Substitutions in a minibinder against aldose 1-epimerase

The target is aldose 1-epimerase from Bacteroidota.

Target sequence: MKNSYLFITVLMVTMLSCQSHKEKTQESRRLTDSLQTVELQNEAEMKAVLTNYGAKVVSLYLPDREGILGDVVTGYDSLSDYLKGEKYFGAIVGRFANRISEGRFTLVGKTYQLPVNNGKNHLHGGDTGFHSQVWTIEKVDASSVTFRLVSPDGESGYPGNVALKVTYSLTPDNALRIDYEATTDQVTVVNFTHHSFFNLRDGGRTPITEHILTINASRFIPVDEGLIPTGELRAVAGTPFDFTTPYTVGERINLPDKQLINGRGYDHNFVLDRPEGDSLWLAATVFEPETGRLMEVLTTEPGLQFYSGNFFDGTTVGKGKTAYQFRSAFCLEAQHFPDSPNQPGFPSTVLNPGETYRQTTAYRFSIRQ

Starting binder sequence: DDDEELEEIADLLINQIKEVMEQAVEYLEEHGKDDDDEEIRRYLKAVIERLFRYLNSLESIRDRLREIRRRRRRRR

The predicted pose of the binder on its target:
């Protein structure tokens, strides 16, 4: 009698443990099975591979000056690696790109607390942000794809149901064009960006310190040690942040400058010298002299985050078994300013019902001899 | 206890590196920003790059040690 109860109890615990493991394995398999890729190409030599996981750019193929195609972005060979690996490779980021101080803001008299996922702060929409969502593929052509996402009220602590469409296009003039359109049913904050990690030389095998950068910005936003804006718009003139004329990424990056120390290099929002109107504005250029690849960043956004890959340490292994090293890729993320819900002097990130959010950002590529 | 000592050493080194970097900025702002000695500037740039790499490594080690110690406390 007692031996029978012990045997039944052990069997039940074993069966329950087995069932729980089986359910977790089936859930992981179902998520992986829902992931899709889309291949785009234009009438020239530009190709892109995208996934509905985070609406991410997986690969972007471009010719060098010899006409040899190379992949100029970091990423993974397998979609399942995106589920466990680097969060932001190629992603659309939202509901709010970059940081919100302490994950807290007040909107229309109500205080919202978002999850804290980066030190004391909220970064890139939190762990369940748009980069970690499975988007719906709404439309696919040879050279374009439209991804759609509905972010329900309360998701990651944000108010309002937000409907977002993102259309990637490979244009005849060799641009990766990204068009955003969003609406809400309740007053909320939004800040969307694209977070590809570029290396125009080799896709992440060697440092980006020899890339030559220009940013059309007379001011930048200084940050504290937690990378939260101080609220100041500081002139770039006379500082290592002056990219109004061409500099390599590397030649000033290790200067003992307090802002460079805070970022461990560059990780700062530049205030674009954008003229009046909603036109697509040339924000930045990047020239890689070995391949001859030139990238132009054009955007309707007021800010551009320049990140110089300061947190790579060789532990992230991506495409072709490449272990991404310190400063082996960079980001140029067109956006509204970080922490803007707490910074009254910054351009507003409030989206009201009845309004339509729109952004266009394009990465346009060519060869310079 | 060895894990606790290692975590404390990592925290100490992290803080010392941050302090050295801040002192280097302050010193050069007060004494060396108009210095014509390009060799010293190149040396300092190389040192700063090394310190960034060390800081990343030490923070990664410290965070891992904190996780190991947290798991051990829960098992006790």
């Amino acid at each position: 009698m007692k031996n029978s109860y012990l045997f039944i109890t052990v069997l039940m615990v074993t069966m329950l443990s087995c069932q729980s493991h089986k359910e977790k394995t089936q859930e992981s398999r179902r998520l992986t099975d829902s992931l899709q890729t889309v291949e785009l190409q234009n009438e020239a030599e530009m190709k892109a591979v995208l996934t509905n996981y985070g609406a991410k750019v997986v690969s972007l193929y471009l010719p060098d000056r010899e006409g040899i195609l190379g992949d100029v972005v970091t990423g993974y060979d397998s979609l399942s690696d995106y589920l466990k690996g680097e969060k932001y490779f190629g992603a659309i980021v939202g509901r709010f790109a970059n940081r919100i101080s302490e994950g807290r803001f007040t909107l229309v008299g109500k205080t919202y607390q978002l999850p804290v996922n980066n030190g004391k702060n909220h970064l890139h929409g939190g762990d369940t942000g748009f980069h970690s969502q499975v988007w719906t593929i709404e439309k696919v052509d040879a050279s374009s794809v439209t991804f759609r996402l509905v972010s329900p009220d309360g998701e990651s602590g944000y108010p309002g149901n937000v409907a977002l469409k993102v259309t990637y296009s490979l244009t005849p003039d060799n641009a990766l064009r990204i068009d955003y359109e969003a609406t809400t049913d309740q007053v909320t904050v939004v800040n969307f960006t694209h977070h590809s990690f570029f290396n125009l030389r080799d896709g992440g095998r060697t440092p980006i310190t020899e890339h030559i950068l220009t940013i059309n910005a007379s001011r930048f936003i200084p940050v504290d040690e937690g990378l939260i804006p101080t609220g100041e718009l500081r002139a770039v003139a006379g500082t290592p942040f002056d990219f109004t004329t061409p500099y390599t990424v590397g030649e000033r990056i290790n200067l003992p400058d307090k802002q460079l120390i805070n970022g461990r290099g560059y990780d700062h929002n530049f205030v674009l010298d954008r003229p009046e109107g909603d036109s697509l504005w040339l924000a930045a250029t990047v020239f890689e002299p070995e391949t001859g690849r030139l990238m132009e960043v054009l955007t309707t956004e007021p800010g551009l985050q320049f990140y110089s890959g300061n947190f790579f340490d060789g532990t992230t292994v991506g495409k072709g078994k490449t272990a991404y090293q310190f400063r082996s890729a960079f980001c140029l993320e067109a956006q509204h300013f970080p922490d803007s819900p707490n910074q009254p002097g910054f351009p507003s990130t409030v989206l009201n019902p009845g309004e339509t959010y729109r952004q266009t950002t394009a990465y346009r590529f060519s060869i310079r001899q | 206890d060895d894990d606790e000592e290692l975590e404390e050493i990592a925290d100490l080194l992290i803080n010392q590196i941050k302090e050295v970097m801040e002192q280097a900025v302050e010193y050069l702002e007060e004494h060396g920003k108009d210095d014509d000695d390009e060799e010293i500037r190149r040396y300092l740039k190389a040192v700063i790059e090394r310190l960034f790499r060390y800081l990343n490594s030490l923070e990664s080690i410290r965070d891992r040690l904190r996780e190991i110690r947290r798991r051990r406390r829960r098992r006790r």

All structures and binding outcomes described here are computed predictions, not measurements.

Q: Round 1 takes the starting binder as the parent sequence and puts leucine in place of Glu49 and tyrosine in place of Phe52, both in the second helix. Glu49 rests against the target's Asn254, and Phe52 against its Ile261, Arg264 and Phe326. What happens?

A: The pair is predicted to weaken binding. The model finds no dependable placement for the variant, so its contacts are unknown. Either the loss of a polar group beside Asn254 or the added hydroxyl at position 52 could be responsible.

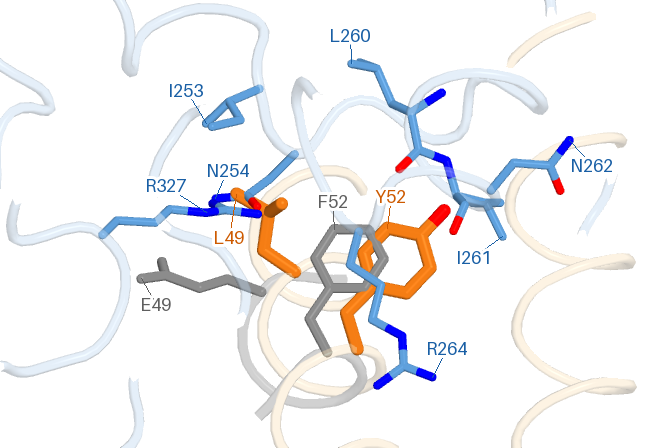
Leucine 49 and tyrosine 52 overlaid on the parent's pose near target Asn254, Ile261 and Arg264, with old side chains gray, new ones orange and target residues blue. Here and below, any dashes link polar atoms that lie close in one sampled model; the discussion ignores those that don't recur across predictions.

Q: In the binder's first helix, Glu22 lies close to a like charge, the target's Glu225. What does lysine in place of Glu22 do in round 2?

A: The variant is less likely to bind, by the model, and its position on the target is uncertain. Reversing the charge looks as though it should replace repulsion with attraction, so the starting contacts do not explain this result.

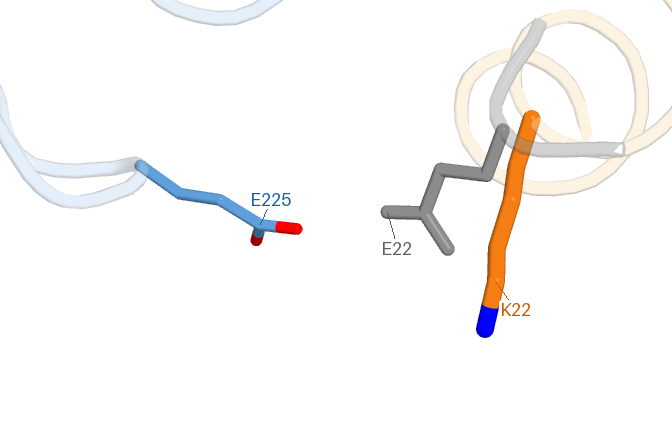
Lysine in place of Glu22, shown with target Glu225.

Q: Round 3 tries glutamine in place of Phe52 alone, removing the ring that lies against the target's Ile261, Arg264 and Phe326. How does it fare?

A: This is a predicted loss, with no clear docking arrangement. A flexible, polar amide is probably a poor stand-in for a flat, nonpolar ring that can cover both hydrophobic side chains and part of an arginine.

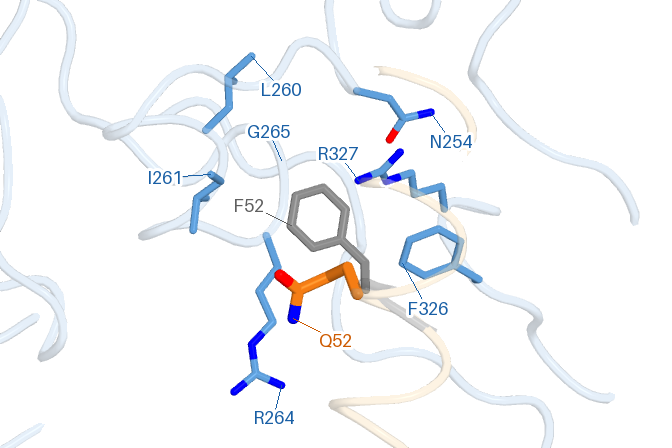
Glutamine in place of Phe52, overlaid on the parent's pose near target Ile261, Arg264 and Phe326.

Q: Round 4 combines arginine in place of Glu22, near the target's Glu225, with tyrosine in place of Asn56. In the second helix, Asn56 hydrogen bonds to the target's Arg264 and the backbone of Asn310. What follows?

A: Together they are predicted to impair binding, and the model cannot settle on a complex. Arginine repeats the charge reversal of round 2, while tyrosine may be too bulky for the space Asn56 occupies. Their effects cannot be separated.

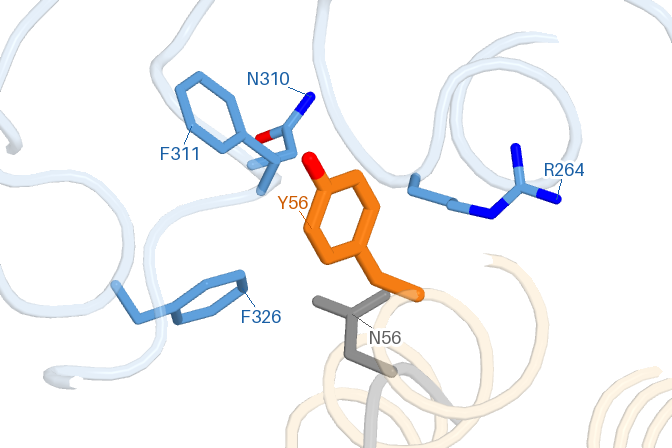
Tyrosine in place of Asn56, shown with target Arg264, Asn310 and Phe311.

Q: Farther along the second helix, Glu59 forms a salt bridge with the target's Arg264. What comes of tyrosine in place of Glu59 in round 5?

A: The substitution is predicted to diminish binding and leaves the binder without a reliable placement. Tyrosine can lie against an arginine, but it offers no negative charge, which suggests that the salt bridge matters.

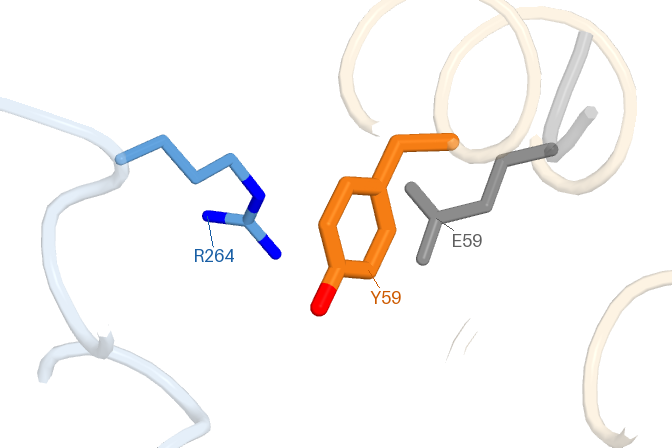
Tyrosine in place of Glu59, shown with target Arg264.

Q: Met21, in the first helix, touches Ile261 on a short helix of the target. Round 6 puts arginine in place of Met21. What is the effect?

A: By the model, this binder is less likely to bind, and how it would sit is unresolved. Arginine is long and flexible like methionine, but its charged tip is probably unwelcome against a hydrophobic isoleucine.

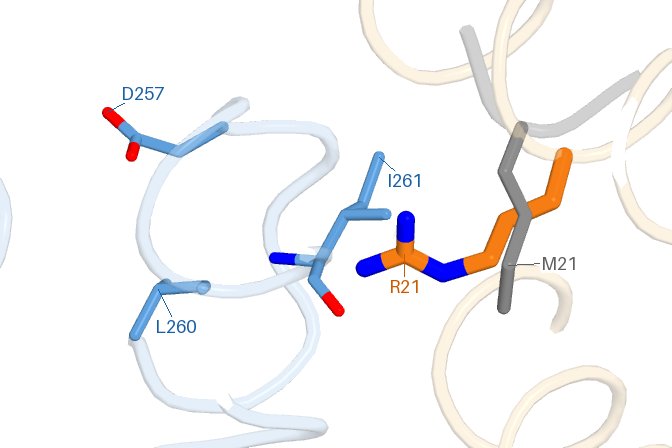
Arginine in place of Met21, overlaid on the parent's pose near target Asp257, Leu260 and Ile261.

Q: Round 7 uses aspartate in place of Asn56, whose hydrogen bonds reach the target's Arg264 and the Asn310 backbone. What does a charge of similar shape do here?

A: It is predicted to weaken binding, and no trustworthy complex emerges. Although aspartate might pair with Arg264, a carboxylate pressed against the Asn310 loop may be costly to strip of water.

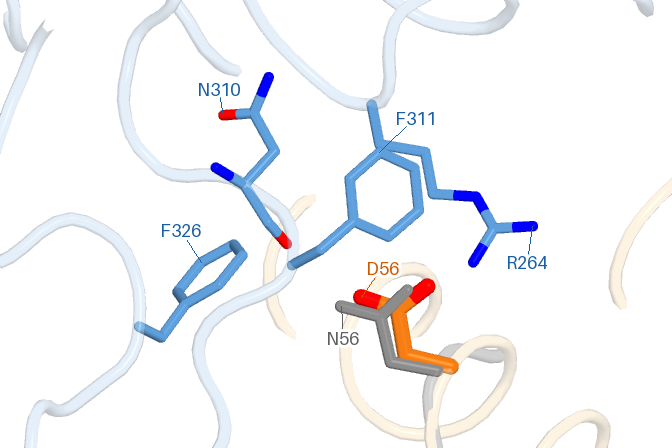
Aspartate in place of Asn56, overlaid on the parent's pose near target Arg264, Asn310 and Phe311.

Q: Lys45, in the second helix, leans on Leu255 in a target loop. How does methionine in place of Lys45 fare in round 8?

A: It is predicted to boost binding greatly, and this variant becomes the parent sequence. Met45 touches both Asn254 and Leu255. The likely reason is that methionine keeps much of lysine's reach and flexibility while presenting an uncharged, nonpolar end to the leucine.

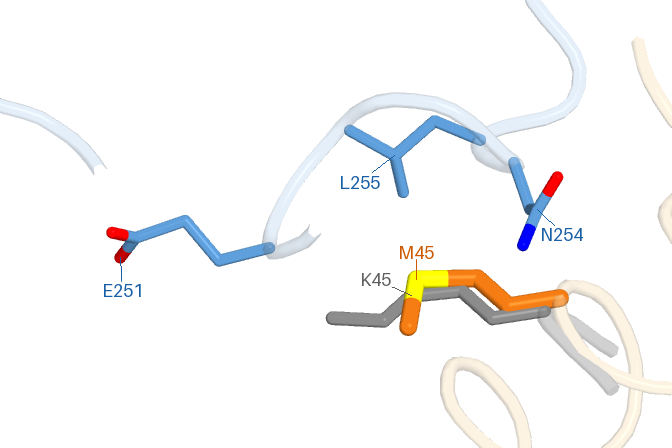
Methionine in place of Lys45, shown with target Glu251, Asn254 and Leu255.

Q: Round 9 gives the Met45 parent glutamine in place of Phe52 and lysine in place of Arg53. Here Phe52 contacts the target's Ile261 and Arg264, and neighboring Arg53 contacts its Phe326. What is the result?

A: A large predicted loss follows, with no convincing fit to the target. Losing the ring is a plausible cause, given round 3. Lysine also lacks arginine's flat end for lying against Phe326, but its share is unknown.

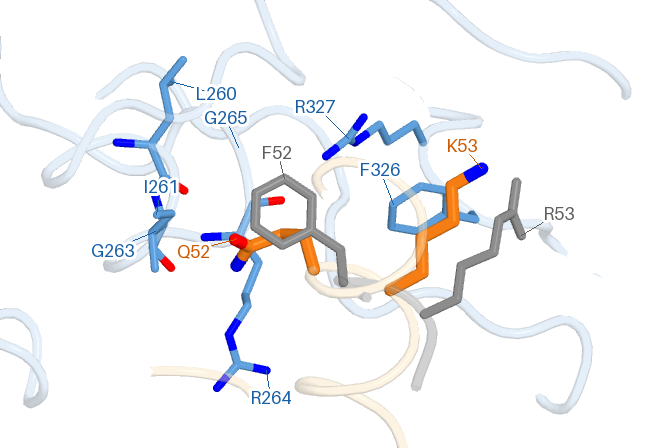
Glutamine 52 and lysine 53 overlaid on the parent's pose near target Ile261, Arg264 and Phe326.

Q: Round 10 puts leucine in place of Met45 and phenylalanine in place of Glu49. Met45 covers the target's Asn254 and Leu255, while Glu49 touches Asn254 and, in this parent, hydrogen bonds to it. How does the pair do?

A: It is predicted to impair binding severely, and the model cannot place the binder with confidence. Shorter, branched leucine may miss methionine's contacts, or phenylalanine may crowd the polar Asn254. Neither substitution is tested alone.

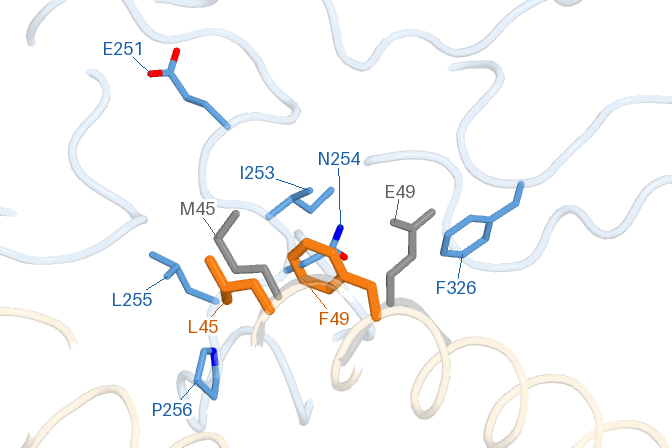
Leucine 45 and phenylalanine 49 overlaid on the parent's pose near target Asn254, Leu255 and Pro256.

Q: Round 11 makes a single substitution in the Met45 parent, glutamine in place of Phe52, the residue against the target's Ile261 and Arg264. What happens with Arg53 retained?

A: The variant is far less likely to bind, by the model, and again has no well-defined position. This substitution is therefore enough for a large predicted loss without the lysine of round 9. Met45 apparently cannot compensate for the missing ring.

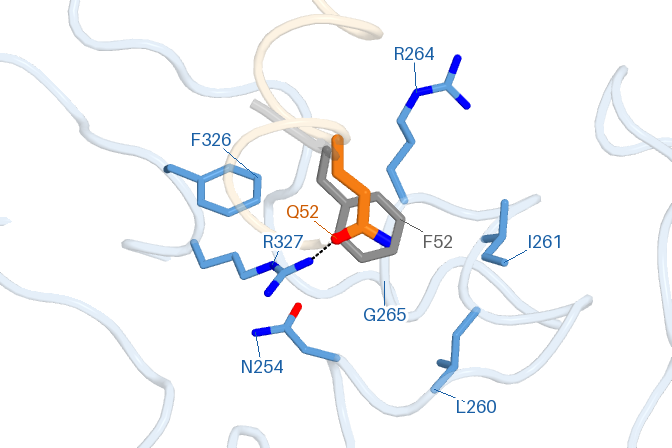
Glutamine in place of Phe52, shown with target Ile261, Arg264 and Phe326.

Q: Round 12 brings leucine in place of Met21 and tyrosine in place of Glu22. Met21 meets the target's Ile261, and in this parent Glu22 forms a salt bridge with its Lys258. What is the outcome?

A: The substitutions are predicted to weaken binding sharply. Leu21 still touches Ile261, while Tyr22 hydrogen bonds to the target's Glu225 and Asn262 and rests against Glu225 and Ile261. The binder's Val25 also gains contact with Lys258 and Ile261.

These additions do not account for the result. The lost salt bridge may outweigh them, which would also fit the predicted losses with lysine and arginine at position 22, although Leu21 could contribute.

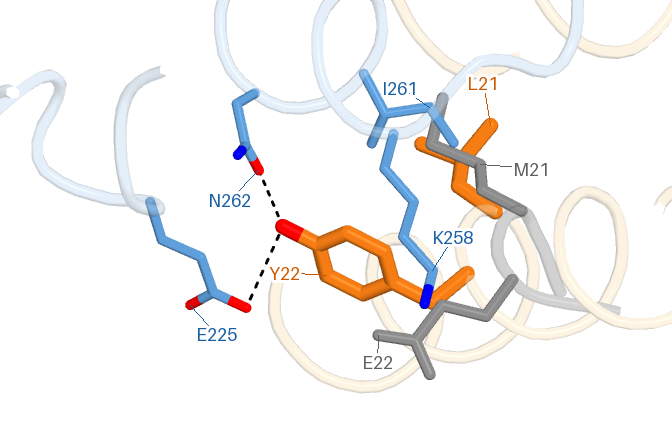
Leucine 21 and tyrosine 22, shown with target Glu225, Lys258, Ile261 and Asn262.

Q: In the first helix, Ala24 only grazes the target's Pro256, and Val25 sits against Pro256 and Asp257. What do leucine in place of Ala24 and arginine in place of Val25 do in round 13?

A: They are predicted to diminish binding greatly, leaving the arrangement of the complex in doubt. Arginine could in principle pair with Asp257, but both new side chains are larger, and either may hold the helix away from the proline.

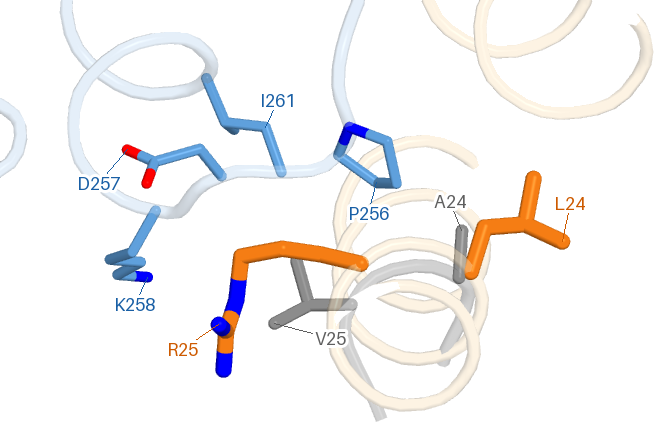
Leucine 24 and arginine 25 overlaid on the parent's pose near target Pro256, Asp257 and Lys258.

Q: Round 14 has isoleucine in place of Met21, which touches the target's Ile261, and phenylalanine in place of Leu44, which touches its Pro256 from the second helix. How do these hydrophobic exchanges fare?

A: The predicted loss is large. Ile21 keeps contact with Ile261, but Phe44 makes no consistent contact with the target, and the binder shifts. Its Val25 gains Ile261, while Ile48 loses Asn254 and Pro256 and Glu49 no longer rests on Asn254. A change in side-chain shape at either position may pull the second helix off this loop.

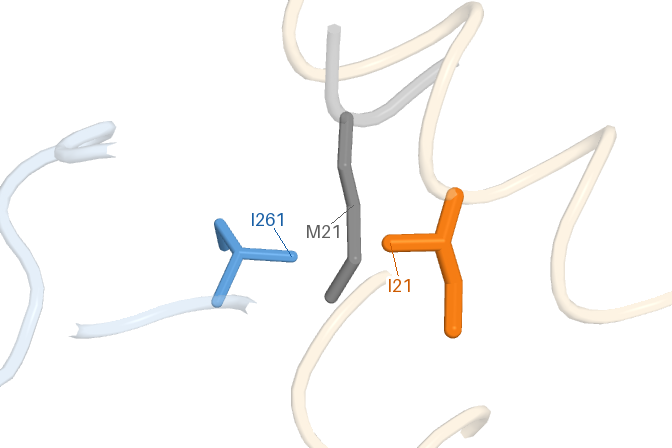
Isoleucine in place of Met21, shown with target Ile261.

Q: Round 15 puts valine in place of Asn56 and asparagine in place of Ser60, a helical turn apart. Asn56 hydrogen bonds to the target's Arg264 and Asn310 backbone and touches Phe311, while Ser60 has no lasting target contact. What results?

A: The pair is predicted to strengthen binding and is carried forward. Val56 nestles against Arg264, Asn310 and Phe311, and Asn60 hydrogen bonds to the Phe311 backbone and to Asp313. The hydrogen bond from Glu49 to Asn254 disappears.

Asn56's hydrogen bonds thus seem replaceable, and a compact, uncharged residue may be what suits that position, consistent with the aspartate and tyrosine results. The predicted gain could come from either substitution or both.

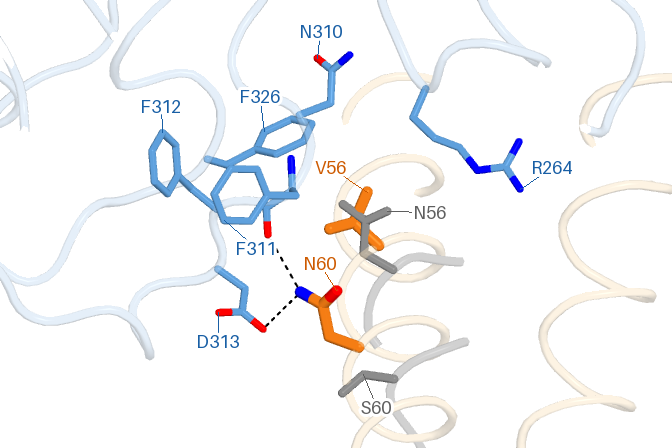
Valine 56 and asparagine 60, shown with target Arg264, Asn310, Phe311 and Asp313.

The best design overall carries Met45, Val56 and Asn60. It is predicted to bind far better than the starting binder, and the model is confident in its interface.

Final binder sequence: DDDEELEEIADLLINQIKEVMEQAVEYLEEHGKDDDDEEIRRYLMAVIERLFRYLVSLENIRDRLREIRRRRRRRR

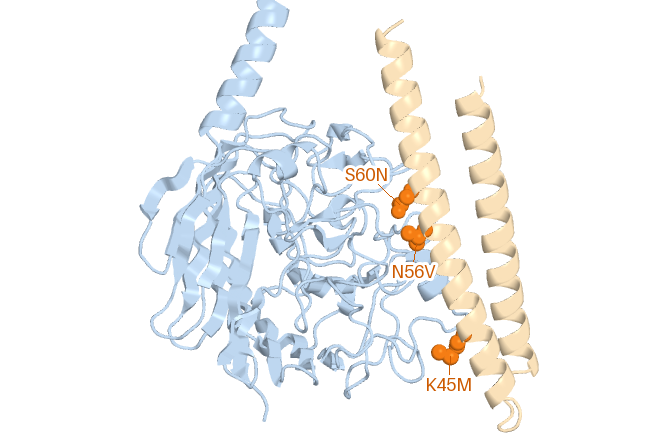
The whole final complex, with the target pale blue, the binder pale orange and side chains that differ from the start as orange spheres.

For this target, the predictions favor nonpolar side chains along the stretch from Asn254 to Ile261. The clearest cases are methionine at binder position 45, against Asn254 and Leu255, and phenylalanine at 52, against Leu260, Ile261, Arg264 and Phe326. The binder's Met21 covers Ile261, and its Val25, Leu28 and Ile48 gather around Pro256.

Around these, the predictions favor glutamate at 22 for the target's Lys258 and at 59 for its Arg264. They also favor compact valine at 56 together with asparagine at 60, whose amide reaches the Phe311 backbone and Asp313. Glu49 and Arg53 remain against the target's Asn254 and Phe326, though neither is tested alone.

The predictions argue against positive charge at 21, 22 or 45, glutamine at 52, aspartate at 56 and tyrosine at 59. Larger residues near Pro256, hydrophobic residues at 49 and tyrosine at 22, 52 or 56 also merit caution, though that evidence comes only from paired substitutions.